Nanobody variants against a Trm112 family protein

Target, a Trm112 family protein: MNSELLEIICCPETKQELLLAERDVVRKINRSIRDGAIKNRGGETVKERIDGGLIRKDGTVLYPIRKDIPILLIDESIKL

Starting nanobody, numbered sequentially along the chain: QVQLQESGGGLVQAGGSLRLSCAASGSISSENPMGWYRQAPGKEREFVATIRRFDITNYADSVKGRFTISRDNAKNTVYLQMNSLKPEDTAVYYCAVAPWPDSPRDEENAYWGQGTQVTVSS

Folding the sequences together gives this model.
């Protein structure tokens, strides 16, 4: 995920700035995904690991990144 | 039911430090957002800091770089380390815990402590 793209993308719900999640956060999320302990905001259990994440500036929502593609869909996002 | 026990408030000179603690009992875990809010006399309660799932933290701009929120999940205790204190940090500090991890408005449905006074003198 390049830094130039981060400067122009925003939360599709609130238009807030998105920040790249730290590696440690991504690792913790993937552990919870493996354990079947994460549901997205669409109500589905997340079964696929993430390669990264974009956290809304208020800290409350994460949008997954998979294969360098940010998945900017409210229903696919994870409440933090 | 959730009960919150706040401690660590007091009087400190400007530039000093305090560490607030909030022990939570009842049915909560590291999945519940926890946070600190403050209210100065004649002002509305304002957000200070939160710690959420996966230890994600967020801070009000006025305290960023000076305050650090942390959590001991084994004790269900949240801490607020306050450094470089200023007179404008004077307020009653409240601990809050969201009752469920996915609450859409954590502060509106939170369990609240009774507050602890922090007074910063010049």
């Amino acid at each position: 995920m390049n830094s130039e793209l981060l400067e122009i993308i925003c939360c599709p719900e609130t238009k807030q700035e998105l920040l790249l999640a730290e590696r440690d956060v991504v690792r913790k999320i993937n552990r919870s995904i493996r354990d079947g302990a994460i549901k997205n905001r669409g109500g589905e259990t997340v079964k696929e690991r993430i390669d990264g994440g974009l956290i809304r500036k208020d800290g409350t929502v994460l949008y997954p990144i998979r294969k360098d593609i940010p998945i900017l869909l409210i229903d696919e996002s994870i409440k933090l | 039911q959730v009960q919150l026990q706040e401690s660590g408030g007091g009087l400190v000179q400007a530039g000093g430090s305090l560490r607030l603690s909030c022990a939570a009992s009842g049915s909560i875990s590291s999945e519940n957002p926890m946070g600190w809010y403050r209210q100065a006399p004649g002002k509305e309660r304002e957000f200070v800091a939160t710690i959420r799932r996966f230890d994600i933290t967020n801070y009000a701009d006025s305290v960023k770089g000076r305050f650090t929120i942390s959590r001991d999940n084994a004790k269900n205790t949240v801490y607020l380390q306050m450094n470089s204190l200023k007179p404008e940090d004077t307020a009653v500090y409240y601990c809050a815990v969201a009752p469920w991890p996915d609450s859409p408005r954590d502060e509106e449905n939170a369990y609240w402590g009774q507050g602890t006074q922090v007074t910063v003198s010049s």

Every structure and every statement about binding here came from computation, not from experiment.

1. The first variant combined F54Y, P101D and D102W, and its predicted affinity was lower than that of the starting design. In CDR2, F54 had rested against target K28, I29, S32, I38 and L80, while P101 and D102 in CDR3 had only grazed the target's C-terminus. The model could not place the variant reliably. A tyrosine hydroxyl might sit poorly on that largely nonpolar patch, but the three mutations could not be separated.

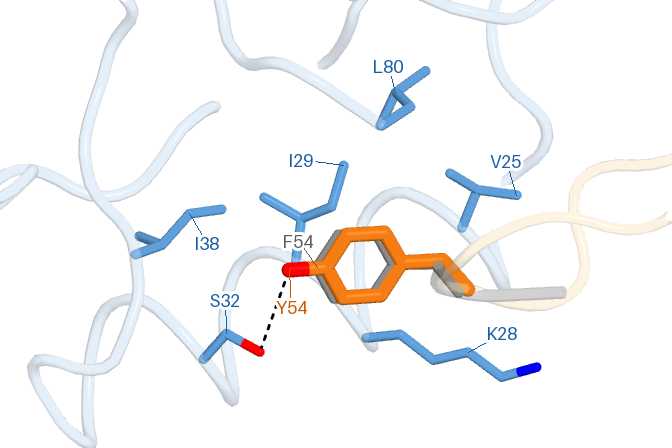
F54Y, with the old side chain in gray, the new one in orange, and target residues including K28, I29, I38 and L80 in blue. Throughout, dashed lines are the polar contacts of just the one model drawn; the description keeps to bonds found in a majority of the models.

2. P104Y left predicted affinity about the same. This CDR3 proline had just brushed target K79, and the tyrosine found no lasting partner, so little seemed to be lost or gained. The starting design stayed in place.

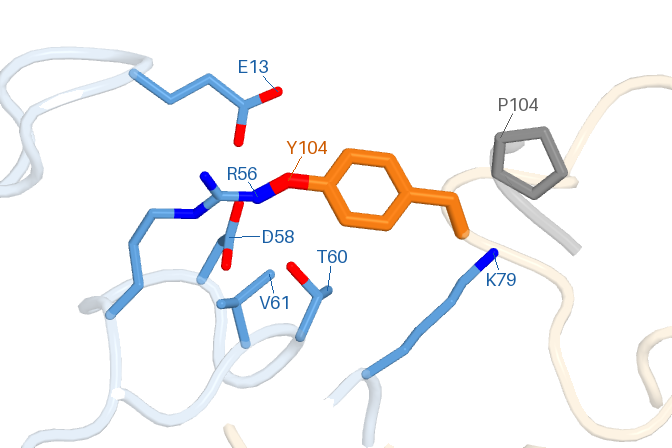
P104Y with target D58, T60 and K79.

3. With F54V alone, predicted affinity was much lower. The phenyl ring had reached both the target helix carrying K28 and I29 and the loop residues I38 and L80. Valine is hydrophobic too, but was probably too short to span them, and the variant had no dependable placement.

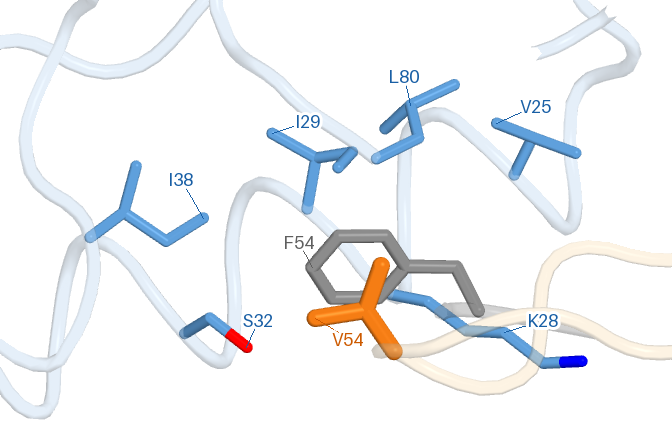
F54V with target K28, I29, S32, I38 and L80.

4. The pair F54L and N58L made the nanobody less likely to bind, by the model, which left its position uncertain. Leucine kept a nonpolar side chain at 54 but lacked the ring's flat face. At 58 it removed an amide that had hydrogen-bonded to the backbone of target K57 and D58. Either loss could have mattered.

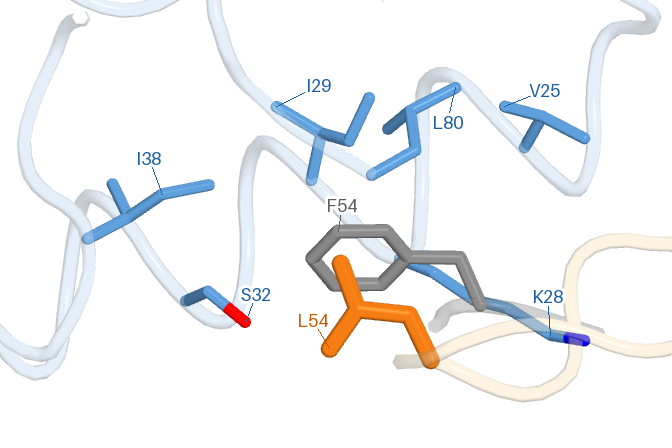
F54L with target V25, K28, I29, I38 and L80.

5. R53Q decreased predicted affinity. The CDR2 arginine had lain against target L80 and hydrogen-bonded to the backbone of K79, and with glutamine the model settled on no clear arrangement. Arginine's length, or its positive charge near the end of the target chain, may have helped.

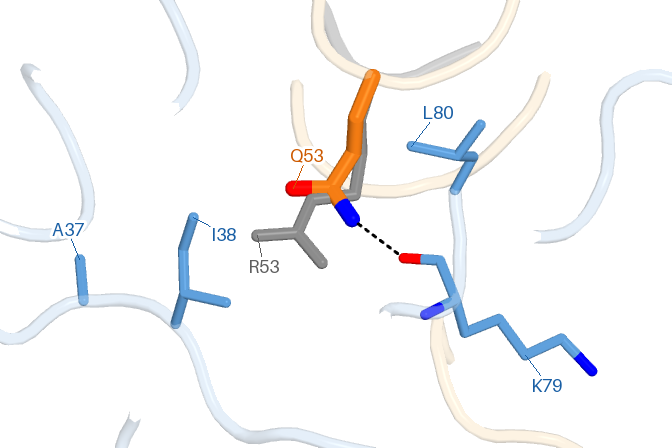
R53Q with target A37, I38, K79 and L80.

6. I56V increased predicted affinity and became the best design so far. Valine touched the same hydrophobic target residues as isoleucine had, V25, I55 and L80, so its own contacts did not explain the gain. In this design the nanobody's R52 also reached target L80, and the backbone of D102 hydrogen-bonded to target K79, suggesting a small adjustment in fit.

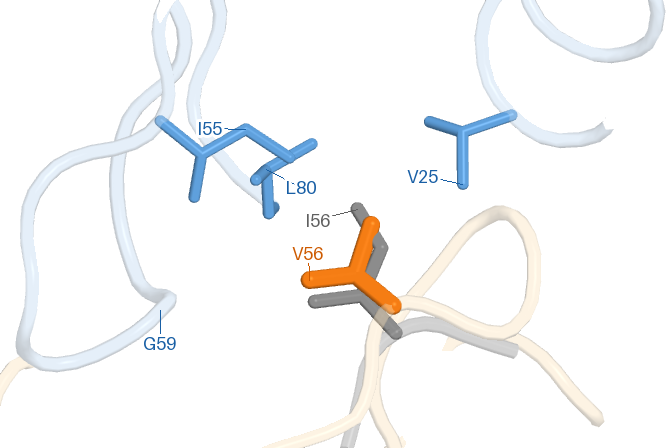
I56V with target V25, I55, G59 and L80.

7. R52S, F54L and N58T, added to the V56 design, gave a much lower predicted affinity. R52 had leaned on target T60 and L80 and hydrogen-bonded to the L80 backbone, a reach that serine could hardly match. The ring at 54 and the backbone-binding amide at 58 went at the same time. No trustworthy complex emerged, and no single mutation could be blamed.

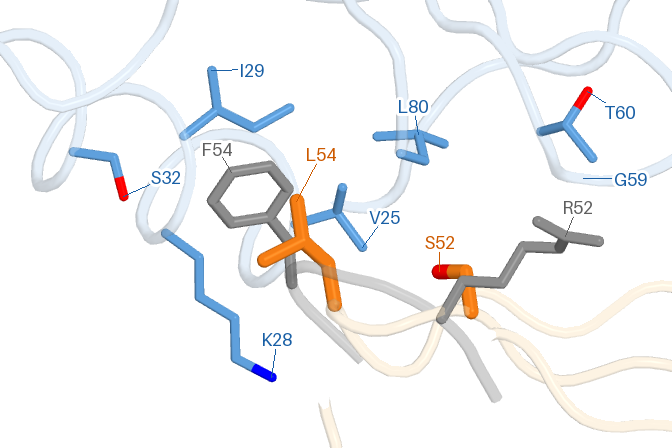
F54L and R52S with target K28, I29, T60 and L80.

8. A variant carrying F54H and D102N was far less likely to bind, by the model, and could not be placed with confidence. Histidine offered a smaller, more polar ring to the patch around target I29, I38 and L80. Residue 102 had bonded to target K79 through its backbone, which asparagine could in principle still do, so F54H was the likelier cause.

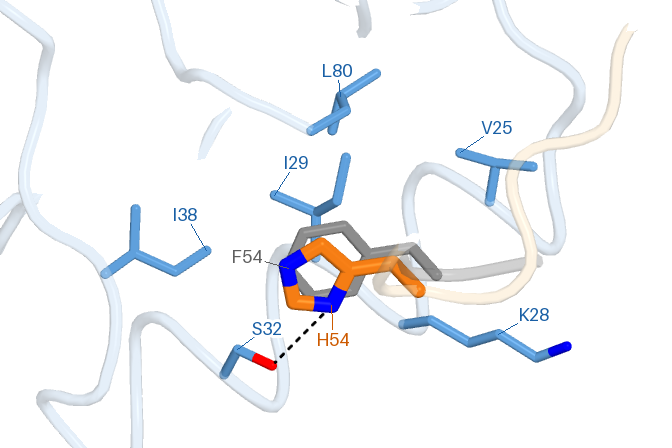
F54H with target K28, I29, I38 and L80.

9. Predicted affinity fell sharply with R52Y and F54E, and the binding geometry became uncertain. Tyrosine removed the guanidinium group from the residue that had bonded to the backbone of target L80. Glutamate put a charge where the phenyl ring had covered nonpolar side chains, a cost that nearby target K28 might not repay.

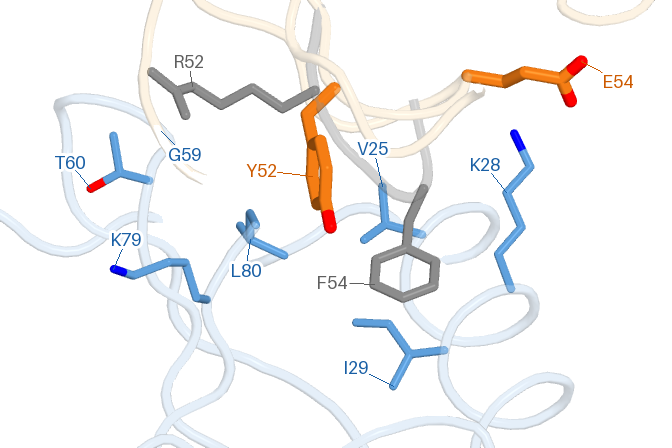
F54E and R52Y, with the variant laid onto the earlier design's pose, beside target K28, I29, T60 and L80.

10. For F54G with V56H, predicted affinity was far lower. Glycine removed the side chain at 54 altogether, and histidine brought polarity to the spot facing target V25, I55 and L80. The nanobody was modelled in a different orientation, with neither residue in consistent contact, as though it had lost its hydrophobic anchor.

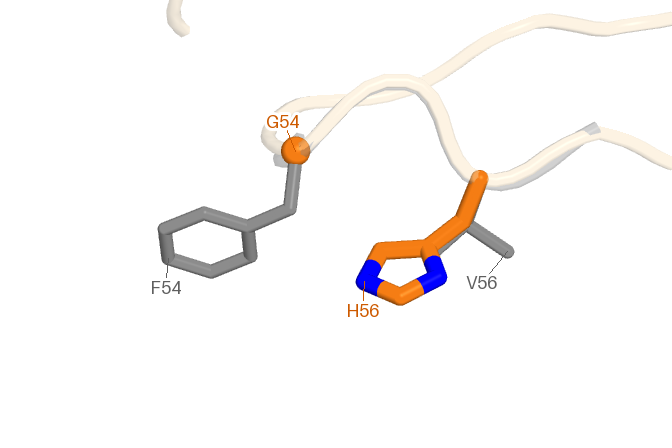
F54G and V56H, with the old binder laid onto the new pose and no target residue close enough to be drawn.

11. F54S, V56Y and N58K together decreased predicted affinity greatly. Small, polar serine replaced the ring at 54, a bulkier residue replaced the valine facing target V25 and I55, and lysine replaced the amide bonded to the target backbone. The model found no convincing placement. Losing F54 might have been enough, so this said little about the other two mutations.

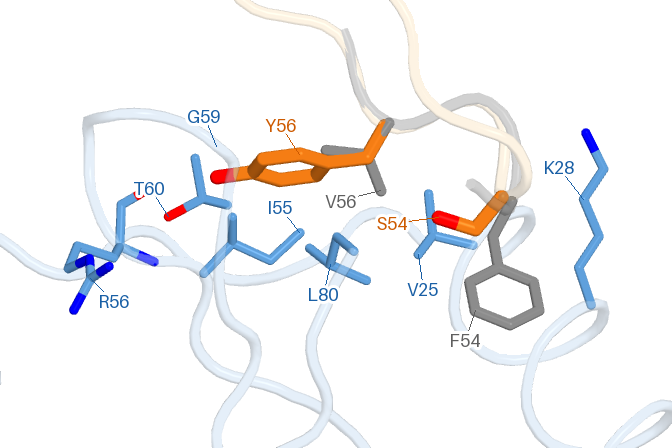
F54S and V56Y, with the variant laid onto the earlier design's pose, beside target V25, K28, I55 and L80.

12. With V56Y, D102Y and R105F, predicted affinity was higher, and all three were carried forward. Y56 kept target V25 and I55 but gave up L80, while Y102 lay against target K79 and L80, where aspartate had offered a backbone hydrogen bond. Residue 105 made no regular contact before or after. Elsewhere, R52 exchanged its packing against target L80 for packing and a backbone hydrogen bond at G59, and D55 drew against target K28. F54 lost target S32, and N58 lost its bond to target D58. The added aromatic surface plausibly helped, though neither tyrosine was tested alone.

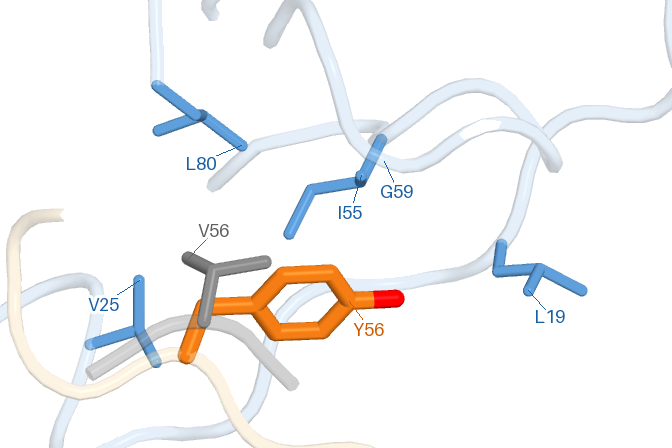
V56Y with target L19, V25, I55, G59 and L80.

13. The combination of R52S, Y102F and S103A was much less likely to bind, by the model, than the best design so far, and its placement was unreliable. R52 had bridged two target loops by hydrogen-bonding to the backbones of G59 and L80. Phenylalanine kept a ring for target K79 and L80, and S103 had only skimmed target T60, which made the arginine the main suspect.

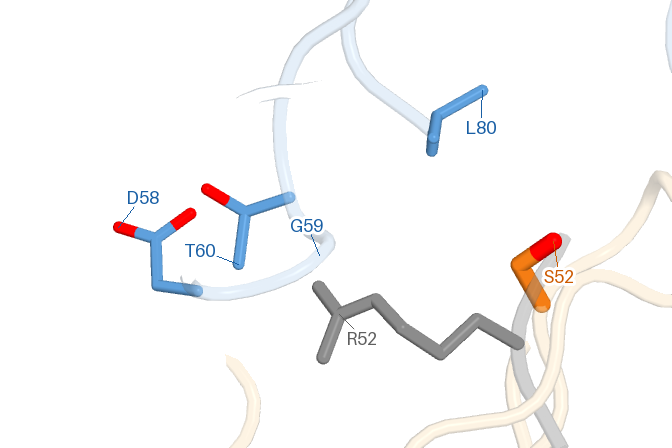
R52S with target D58, G59, T60 and L80.

14. N58Q and P99K raised predicted affinity, giving a new best design so far. N58 had by now drifted out of regular contact, whereas glutamine, one methylene longer, hydrogen-bonded to the backbone of target K57. Neither proline nor lysine at 99 engaged the target. The restored bond was the visible explanation, although P99K could have acted through the shape of CDR3.

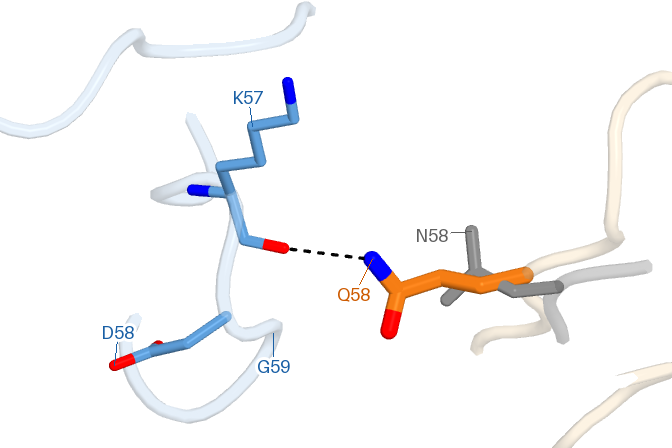
N58Q with target K57, D58 and G59.

15. Predicted affinity dropped steeply with D55G and P104L. D55 had formed a salt bridge with target K28, which glycine hardly reached, and leucine lost the contact that P104 now made with target T60. R52 also shifted, losing T60 and its hydrogen bond to L80, while Q58 let go of target K57. A new bond from R52 to the backbone of target D58, and packing of R52 and Y56 against L80, evidently did not compensate. The lost charge pair was a likely contributor, but both mutations could also have altered loop shape.

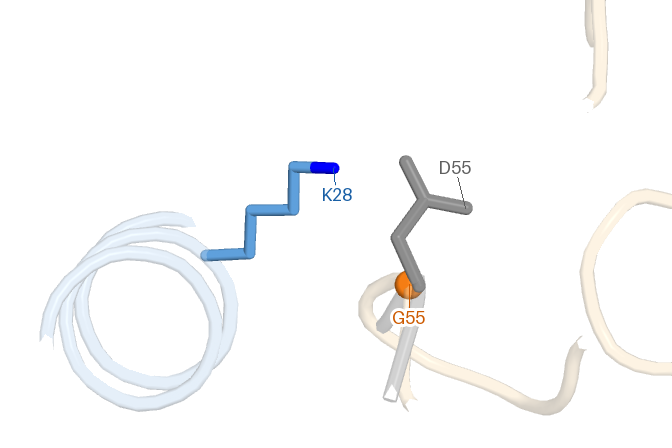
D55G with target K28.

16. R53Q, this time on the design carrying Q58 and K99, made predicted affinity much lower. Glutamine kept both the hydrogen bond to the backbone of target K79 and the contact with L80, so the contacts did not account for the drop. Together with variant 5, this suggested that arginine contributed something more, perhaps its charge.

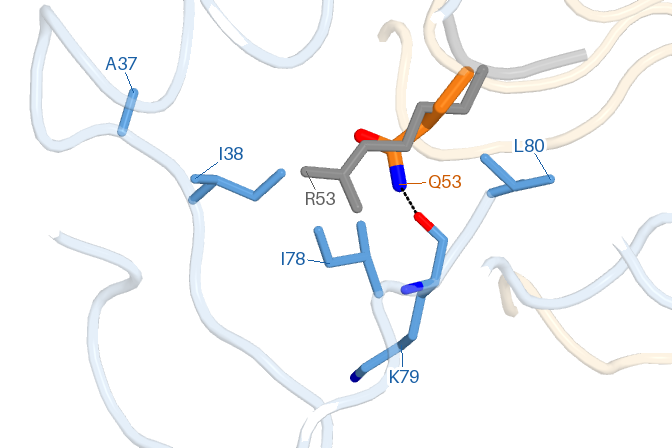
R53Q with target I38, I78, K79 and L80.

17. R53G, Y102K and S103R produced a large decrease in predicted affinity. G53 lost the bond to target K79 and scarcely met L80. K102 kept K79 but not L80, bringing like charges together, and residue 103 stayed marginal at target T60. R52 lost its hydrogen bonds to target G59 and L80, and new contacts from Y56 to target L80 and P104 to target D58 did not make up for it. The hold on the target's C-terminus seemed to have loosened from several sides.

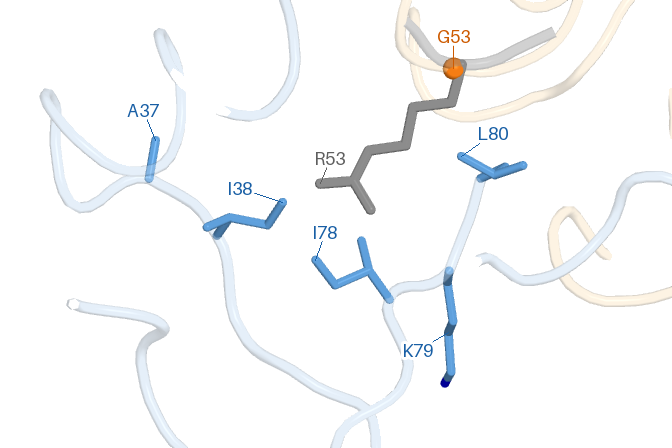
R53G with target I38, I78, K79 and L80.

The best design overall was variant 14, which differed from the start by I56Y, N58Q, P99K, D102Y and R105F. Its predicted affinity was far higher than the starting design's, and its interface was modelled with confidence.

Final nanobody: QVQLQESGGGLVQAGGSLRLSCAASGSISSENPMGWYRQAPGKEREFVATIRRFDYTQYADSVKGRFTISRDNAKNTVYLQMNSLKPEDTAVYYCAVAKWPYSPFDEENAYWGQGTQVTVSS

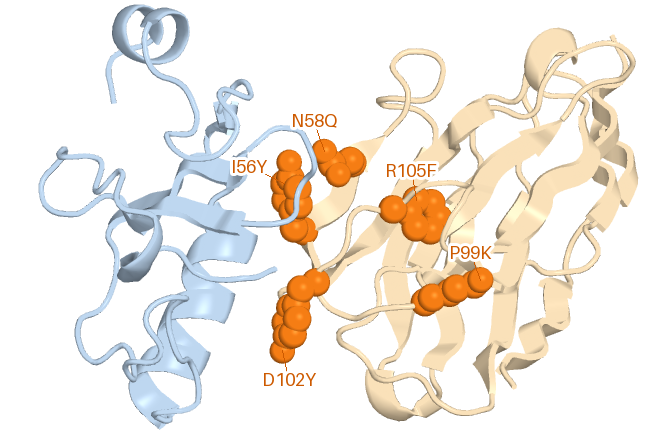
The whole final complex, with the target in pale blue, the nanobody in pale orange and the side chains that differ from the start as orange spheres.

The predictions favored an interface carried mainly by CDR2. They favored phenylalanine at 54 against target K28, I29, I38 and L80: every variant that replaced it had lower predicted affinity, although only F54V was tried alone. Beside it, they favored R52 bonding to the backbones of target G59 and L80, R53 holding target K79 and L80, and an acidic residue at 55 paired with target K28. Position 56 suited a side chain with nonpolar surface for target V25 and I55, whether valine or tyrosine, and 58 suited an amide able to reach the backbone of target K57.

In CDR3, the favored design placed tyrosine at 102 over target K79 and L80, with P104 against target T60, while K99 and F105 had no evident interface role. The predictions argued against shrinking 54 or making it polar and against replacing R53. Less directly, since those mutations came in combinations, they also argued against giving up R52 or the salt bridge from D55.